User: An exposed phenylalanine sits among acidic side chains on my target, a PKD domain-containing protein. The binder is a nanobody.

Target: MIGASKTQSVNSGLVTPIYTVSISPGFIEVFSDNGSSTSPFANSSVNNGVGPYEYLWTITGSDISIVTSTDSRTRFSASGFNSIYSEVATLTVTDKGNGDAQTSKNITVSFDFESGA

Starting nanobody: QVKLEESGGGSVQAGGSLRLSCAASGHTYRTYTMGWFRQVPGKEREGVARISLGRGVTWYADSVRDRFTISQDNAKNTVYLQMNSLKLEDTAIYYCTLKWLVSPGSSEVERVWGQGTQVTVSS

The two are predicted to dock like this:
């Protein structure tokens, strides 16, 4: 019934706030010539957490790869030919200092591969 | 079916400006890109500028960066190419294009081309 929430404090009267996660930029769109391409970084920011944190990036499809899936930031990579890949990346942050509470955030990641027709 | 209506081409002296327009009709696609290619007879068509749906992410060929600006009217499915500081080498047929995903979750795209509009830059 009740999940693994750890919002109640013990002994101190302090309540650990539910932390928030943001990702910058709020989306990634890459225009590329045909072939291989790598995106700019998606950076995370955590507010009102305890730490330390664990990070996990996942993505909905198989056409876009996550370069550093357990880091606080990652690039994405893809290879294509006259195609558009558009997938949803999700960052899940685990707050190890707050009973492994988890918060997730997602962004759209797109690669647009273009030939010079 | 999707149609593109281009306008704004013509002749201009070097250093001058022109503005191209391309209106797209007949689509409600979730992910699409509009842009401009150009072609000099006897040469391959080359990309000039591209812009993504709604978010306004742009791309420019190195040869036109800082002289051309692509923009989109989000409400009209229309893109504009503002061409400033025109040079003789900008003379070409300019083609508007629209590219979109066939269906959600697909990487397969479809594309249409405009009829082309001549831009001529003279000294």
């Amino acid at each position: 019934m009740i999940g693994a929430s750890k919002t109640q404090s013990v002994n101190s009267g302090l309540v650990t706030p539910i932390y928030t996660v943001s990702i910058s930029p709020g989306f990634i769109e890459v225009f590329s010539d045909n072939g291989s391409s790598t995106s700019p970084f998606a950076n995370s920011s955590v507010n009102n957490g305890v730490g330390p944190y664990e990070y996990l990036w996942t993505i909905t499809g198989s056409d876009i790869s996550i370069v550093t899936s357990t880091d606080s930031r990652t690039r994405f990579s893809a290879s294509g030919f006259n195609s558009i890949y558009s997938e949803v990346a999700t960052l899940t942050v685990t707050d190890k200092g707050n009973g492994d509470a988890q918060t997730s955030k997602n962004i759209t990641v797109s690669f647009d591969f273009e030939s010079g027709a | 079916q999707v149609k593109l209506e281009e306008s704004g081409g013509g002749s201009v002296q070097a250093g001058g400006s022109l503005r191209l327009s391309c209106a797209a009709s007949g689509h409600t696609y979730r992910t699409y890109t509009m842009g401009w290619f150009r072609q000099v007879p006897g040469k391959e068509r080359e990309g000039v500028a591209r812009i993504s749906l709604g978010r306004g992410v742009t791309w420019y060929a190195d040869s036109v960066r800082d002289r051309f600006t692509i923009s989109q009217d989000n409400a009209k499915n229309t893109v504009y190419l503002q061409m400033n500081s025109l040079k003789l080498e900008d003379t070409a047929i300019y083609y508007c294009t629209l590219k979109w995903l066939v269906s959600p979750g697909s990487s397969e795209v479809e594309r249409v081309w405009g009829q082309g509009t001549q831009v001529t830059v003279s000294s």

How do they meet?

Expert: That residue is target Phe31, covered by the nanobody's CDR1 and CDR2 loops, while CDR3 reaches target Ile84 and Glu114. Numbering is sequential along each chain, and residues belong to the binder unless marked as the target's. Every structure and outcome here reflects a prediction model's view of the interface rather than an experiment.

User: What do Leu101Tyr and Arg111Ser do in CDR3?

Expert: Computed binding goes down sharply. Leu101 rests against target Ile84 and Arg111 forms a salt bridge with target Glu114, but the mutant cannot be placed reliably. Either added bulk or lost charge could be responsible.

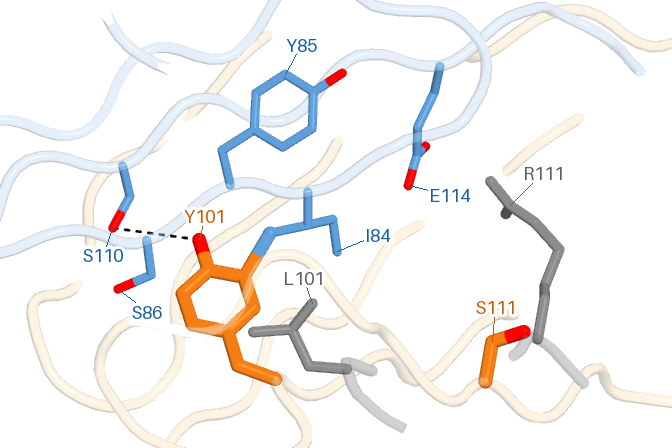
Leu101Tyr and Arg111Ser near target Ile84 and Glu114, with old side chains gray, new ones orange and target residues blue. Throughout, dashed lines are the polar contacts of just the one model drawn; the text goes by what most predictions agree on, which may be fewer bonds.

User: And Thr58Leu with Trp59Leu in CDR2?

Expert: This design underperforms in silico. Trp59 lies against target Phe31, which Thr58 only grazes. Leucine may be a poor substitute for the broad ring, though the new pose is too uncertain to tell.

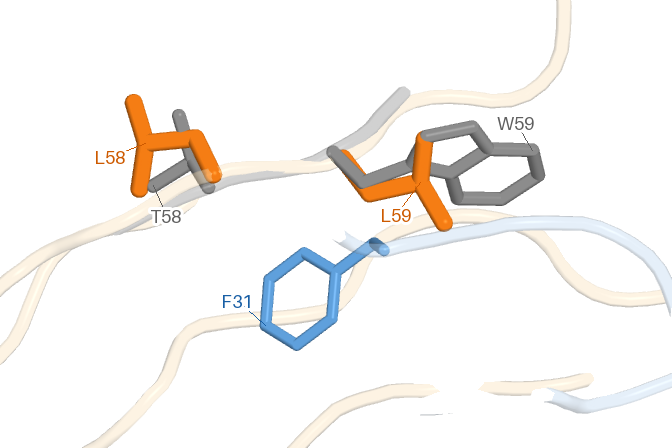
Trp59Leu and Thr58Leu beside target Phe31.

User: What about Thr31Val, Gly54Glu and Leu101Thr, one in each loop?

Expert: The calculation favors this design, so it becomes the parent sequence, the base for further mutations and comparisons. The contacts don't explain why: Thr101 meets target Ile84 as leucine does, and positions 31 and 54 have no consistent partner before or after.

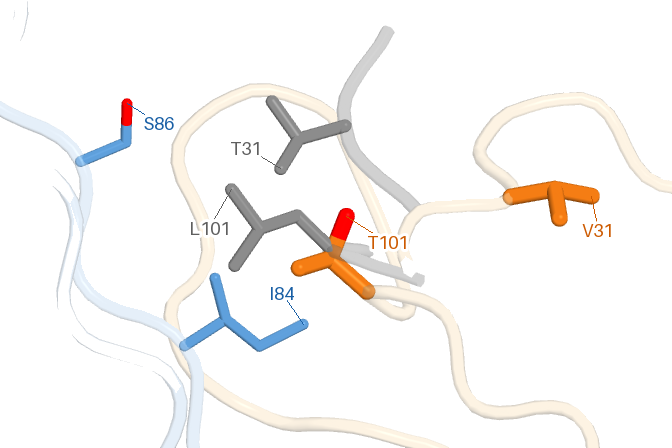
Leu101Thr and Thr31Val near target Ile84 and Ser86.

User: How does Tyr32Ala fare in CDR1?

Expert: The modelled interface improves, and the mutation is kept. Position 32 gives up target Ile84, but Val31 now settles against it, and Arg50 gains a salt bridge to target Asp33. Removing the ring may let the loop reseat.

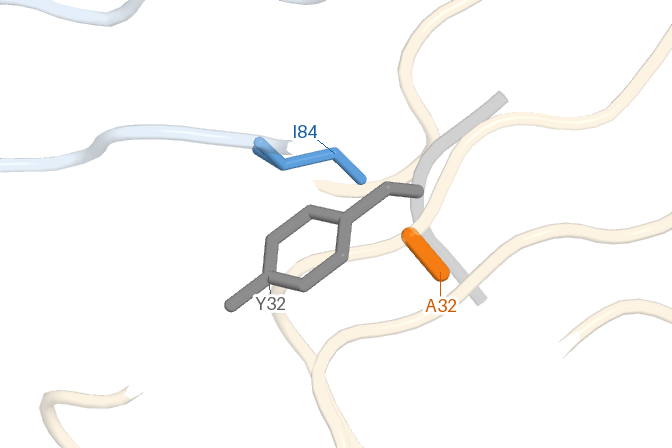
Tyr32Ala beside target Ile84.

User: Ser52Asp, Trp100Phe and Ser106Asp together?

Expert: That is expected to be a much weaker binder. Ser52 hydrogen-bonds to target Glu29, whereas aspartate puts a negative charge beside it, and the Arg50 bridge to target Asp33 disappears. Repulsion seems the likeliest cause, since the two CDR3 positions have little or no target contact.

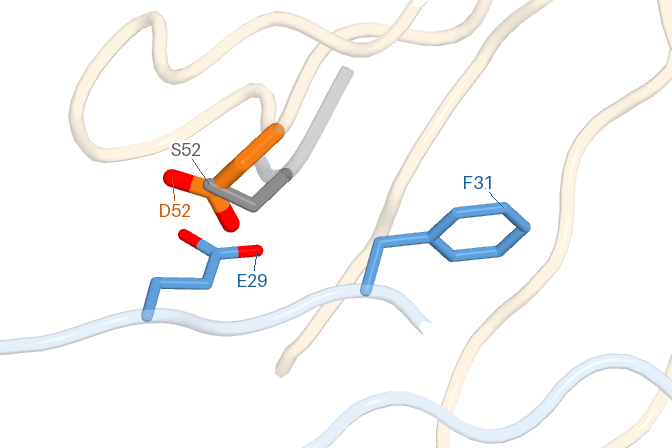
Ser52Asp near target Glu29 and Phe31.

User: What happens with Ser107Gly in CDR3?

Expert: Computed binding holds steady, and the parent sequence stays. Contact with target Tyr85 goes, but the hydrogen bond to target Ile84 survives because it joins two backbones.

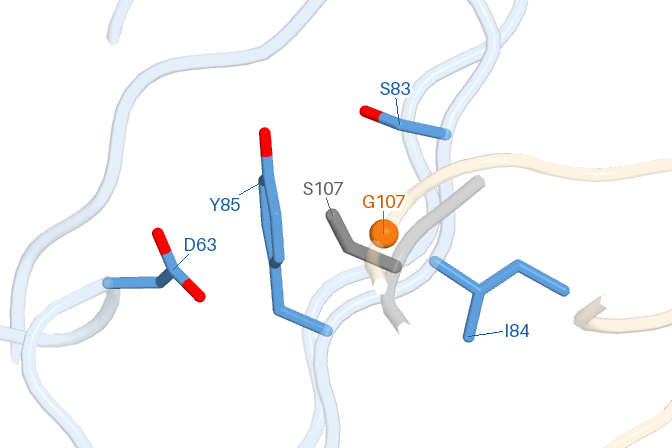
Ser107Gly beside target Ile84 and Tyr85.

User: And Val31Gln?

Expert: It performs about equally in silico and is not adopted. Valine sits against target Ile84, while glutamine only brushes target Ile84 and Ser86, suggesting that this hydrophobic contact is dispensable.

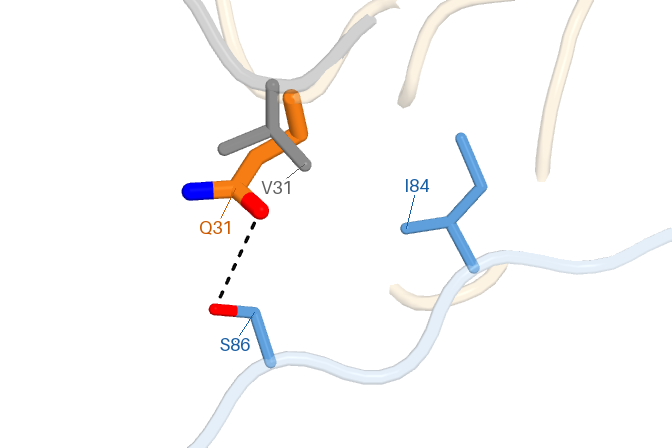
Val31Gln near target Ile84 and Ser86.

User: What about Arg50Leu with Ser106Trp?

Expert: The modelled interface deteriorates badly. Leucine still touches target Phe31 but cannot make arginine's salt bridges to target Asp33 and Glu114, a plausible cause. Trp106 hardly reaches the target, yet its neighbor Ser107 loses the backbone bond to target Ile84, so both mutations may matter.

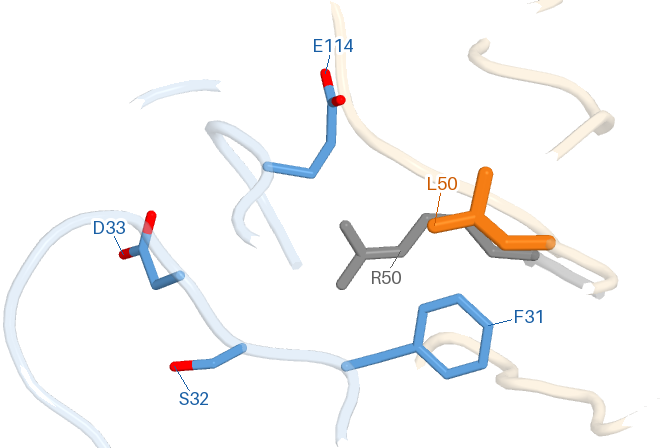
Arg50Leu among target Phe31, Asp33 and Glu114.

User: How does Ser107Trp compare?

Expert: The calculation has no real preference, so serine stays. Tryptophan adds contact with target Ser83 while retaining target Tyr85 and the backbone bond to target Ile84. Side-chain size seems to matter little here.

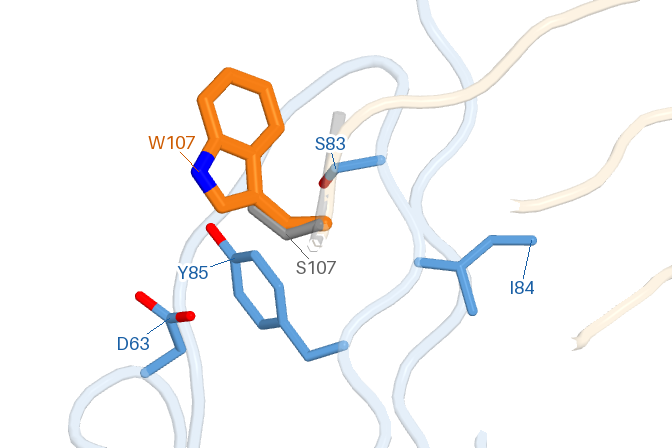
Ser107Trp beside target Ser83, Ile84 and Tyr85.

User: Arg50Tyr and Arg111Met?

Expert: This pair is strongly disfavored by the calculation, and no dependable pose emerges. Both arginines pair with target Glu114, and Arg50 also with target Asp33. Neutral replacements probably leave this acidic patch poorly matched.

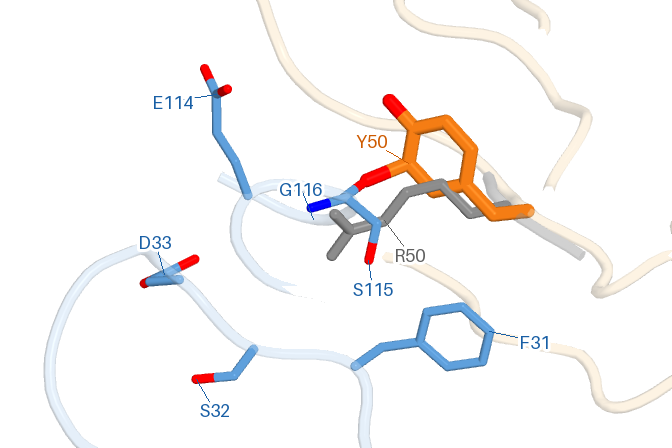
Arg50Tyr near target Phe31, Asp33 and Glu114.

User: What do Ser52Arg and Arg55Phe do in CDR2?

Expert: Computed binding goes up, and both join the parent sequence. Where serine only hydrogen-bonds to target Glu29, Arg52 stretches across target Glu29, Phe31 and Asp112 and bonds to target Ser110. Phe55 keeps the contact with target Phe27, adds target Thr108 and Glu29, and bonds to the latter through its backbone. A long cation among acids and a ring beside an aromatic both look suitable, but their contributions cannot be separated.

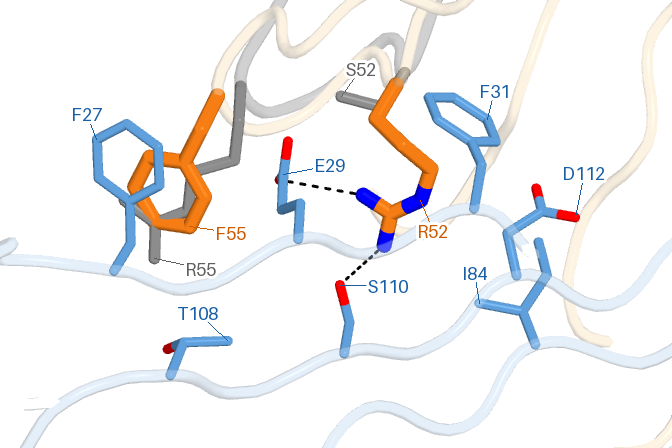
Ser52Arg and Arg55Phe with target Phe27, Glu29, Phe31 and Ser110.

User: And Gly56Val next door?

Expert: It underperforms by a wide margin in silico. Glycine's faint contact with target Glu29 vanishes, Phe55 loses its backbone bond to that residue, and Arg52 leaves target Asp112. The loop may need a shape that glycine adopts more easily.

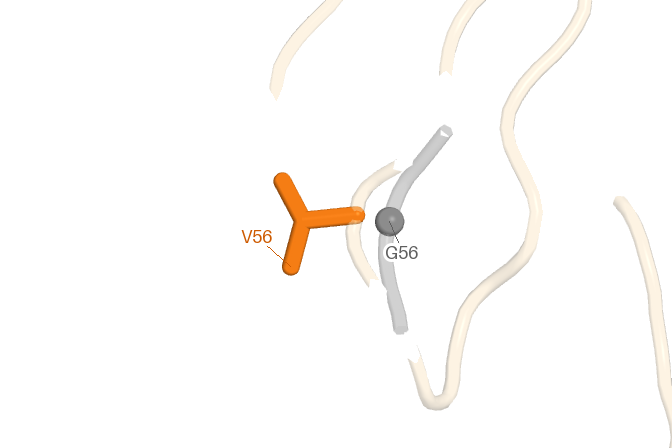
Gly56Val, with no target residue near enough to draw.

User: Thr101Leu with Ser107Gly?

Expert: Predicted binding is essentially unchanged, so the parent sequence stands. Leu101 touches target Ile84 more lightly than threonine, while Gly107 loses target Tyr85 but keeps its backbone bond. Both positions appear to have some latitude.

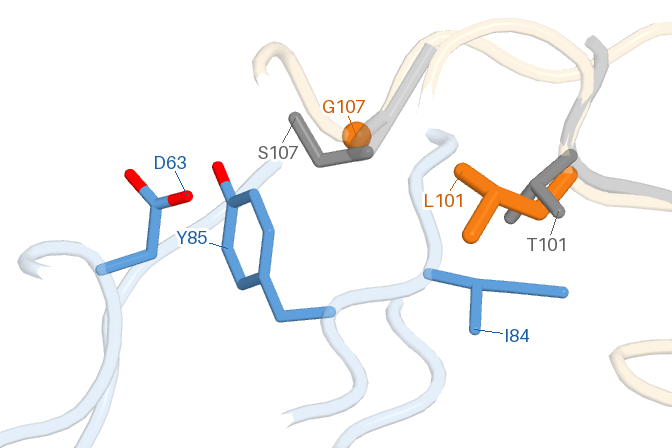
Ser107Gly and Thr101Leu near target Ile84 and Tyr85.

User: What about Thr33Ile, Arg52Ser and Phe55Arg?

Expert: Expect a weaker binder. In CDR1, Ile33 trades a hydrogen bond to target Asp112 for nonpolar contact. Ser52 reaches only target Glu29, and Arg55 lets go of that residue while bonding to target Thr108. Undoing the earlier CDR2 pair could explain the decline, leaving isoleucine's role unclear.

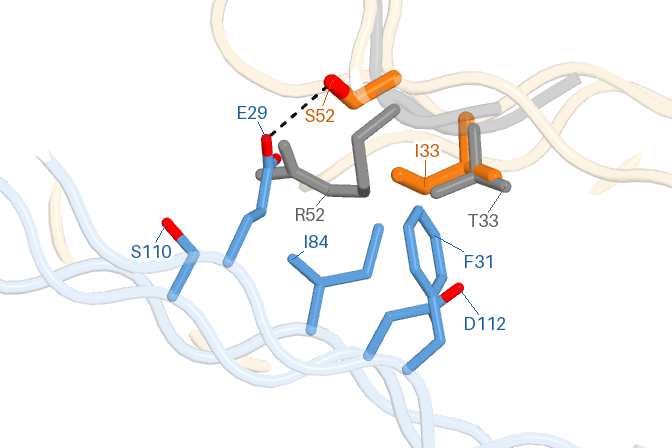
Arg52Ser and Thr33Ile with target Glu29, Phe31 and Asp112.

User: Phe55Asn with Val109Ser?

Expert: Computed binding drops steeply. Asn55 hydrogen-bonds to target Glu29 but abandons target Phe27 and Thr108. In CDR3, Ser109 bonds to the backbone of target Ile84, replacing valine's packing along target Asn82, Ser83 and Ile84. The polar bonds apparently fail to repay the lost hydrophobic coverage.

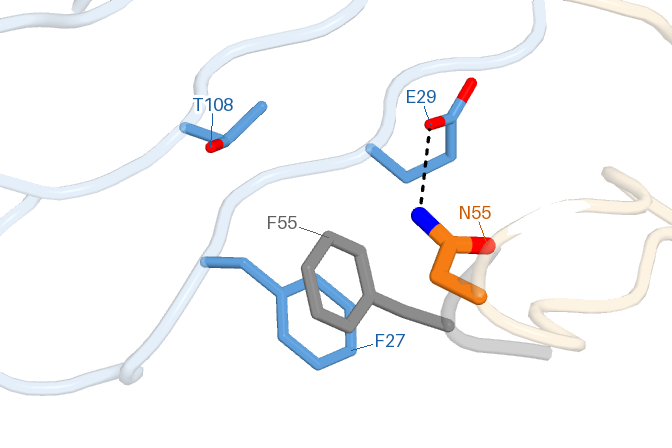
Phe55Asn near target Phe27, Glu29 and Thr108.

User: How do Thr101Trp and Arg111His fare?

Expert: The calculation heavily disfavors them. Position 101 shifts from target Ile84 to target Ser86, and the shorter, mostly neutral histidine scarcely reaches target Glu114. The broken salt bridge may be responsible, though the bulky ring could contribute.

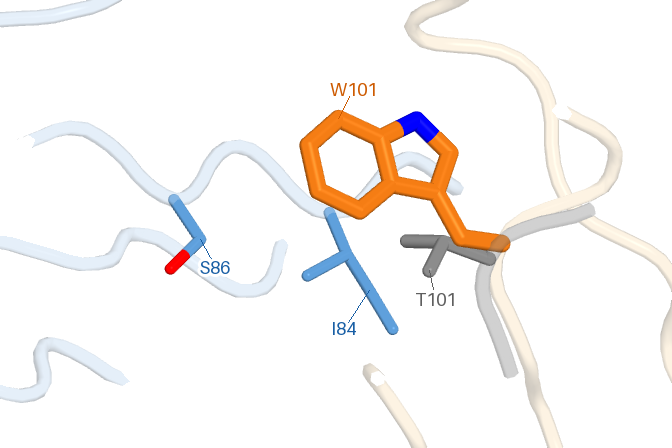
Thr101Trp beside target Ile84 and Ser86.

User: And Gly56Met with Ser106Pro?

Expert: The modelled interface deteriorates. Met56 loses glycine's light touch on target Glu29, while position 106 goes from skimming target Ile84 to skimming target Asp63. Such marginal contacts explain little, so altered loop shape is a reasonable guess.

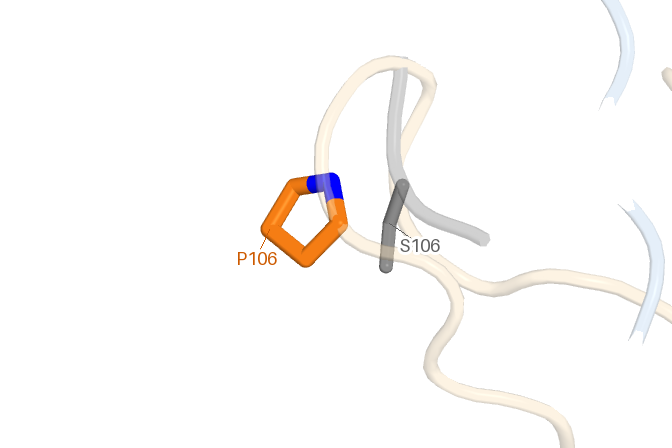
Ser106Pro, with the old binder overlaid on the new pose and no target residue close enough to draw.

User: What about Val57Ala with Ser107Gly?

Expert: This design outperforms the parent sequence in silico and replaces it. Ala57 releases target Phe27 but keeps its backbone bond to target Glu29, and Gly56 gains one too. Gly107 again drops target Tyr85 while holding target Ile84. Since Ser107Gly alone is neutral in an earlier background, alanine may be the contributor, perhaps letting CDR2 sit closer.

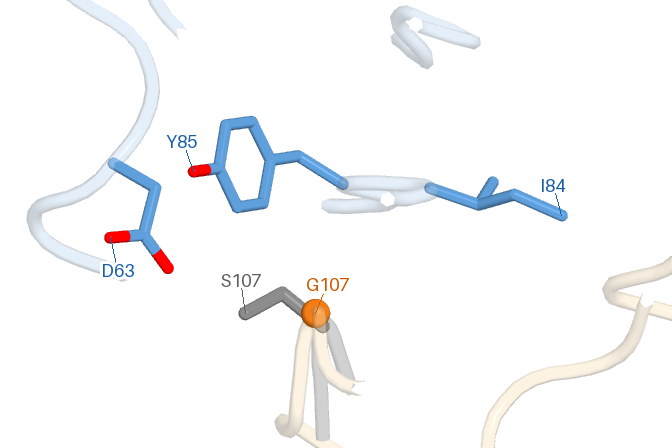
Ser107Gly near target Asp63, Ile84 and Tyr85.

User: Thr33Val and Arg50Leu?

Expert: Computed binding goes down. Val33 lies against target Phe31 and Asp112 without threonine's hydrogen bond, and Leu50 forfeits the salt bridges to target Asp33 and Glu114. Nonpolar groups seem ill suited to these acids.

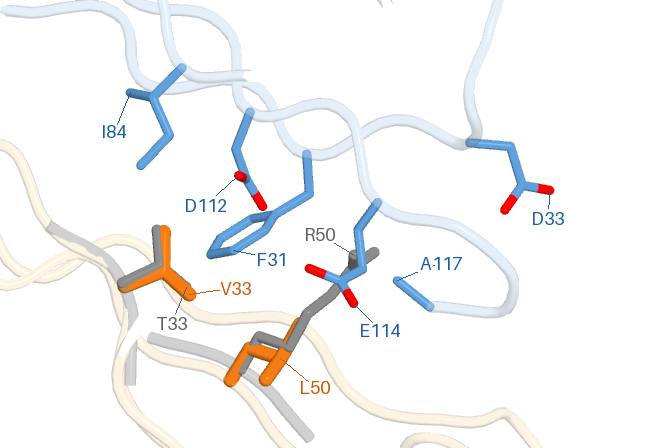
Arg50Leu and Thr33Val among target Phe31, Asp33, Asp112 and Glu114.

User: Which design is best overall?

Expert: The one carrying Thr31Val, Tyr32Ala, Ser52Arg, Gly54Glu, Arg55Phe, Val57Ala, Leu101Thr and Ser107Gly. Its interface is confidently predicted, and it is expected to be a much stronger binder than the starting nanobody.

Final sequence: QVKLEESGGGSVQAGGSLRLSCAASGHTYRVATMGWFRQVPGKEREGVARIRLEFGATWYADSVRDRFTISQDNAKNTVYLQMNSLKLEDTAIYYCTLKWTVSPGSGEVERVWGQGTQVTVSS

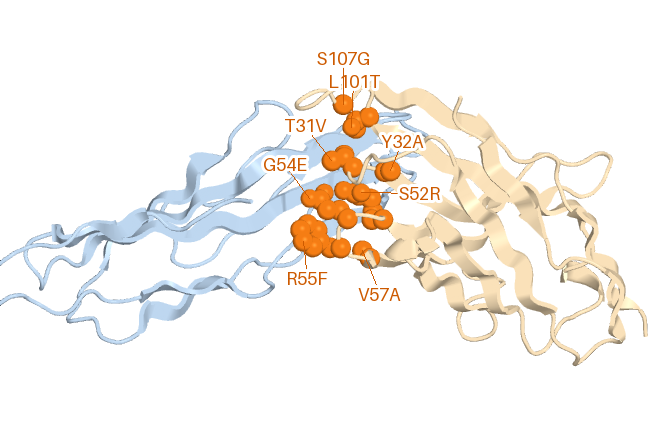
The final complex, with the target pale blue, the binder pale orange and side chains that differ from the start as orange spheres.

User: So what does this target want from a binder?

Expert: The predictions favor positive side chains facing its acids: Arg50 at target Asp33 and Glu114, Arg111 at target Glu114, and Arg52 at target Glu29. Lys99, never varied here, bridges target Asp112 and Glu114, and Thr33 offers a hydroxyl to target Asp112.

They also favor hydrophobic cover, with Phe55 on target Phe27, Trp59 on target Phe31 and Val109 on target Ile84. Small residues suit positions 32, 56 and 57, while position 107 bonds through its backbone and accepts very different sizes.

The calculations disfavor designs that neutralize Arg50 or Arg111, put an acid at 52, replace Gly56, or make 55 and 109 small and polar. Most of these preferences are inferred from combined mutations, with the clearest single-mutation support going to alanine at 32 and glycine at 56.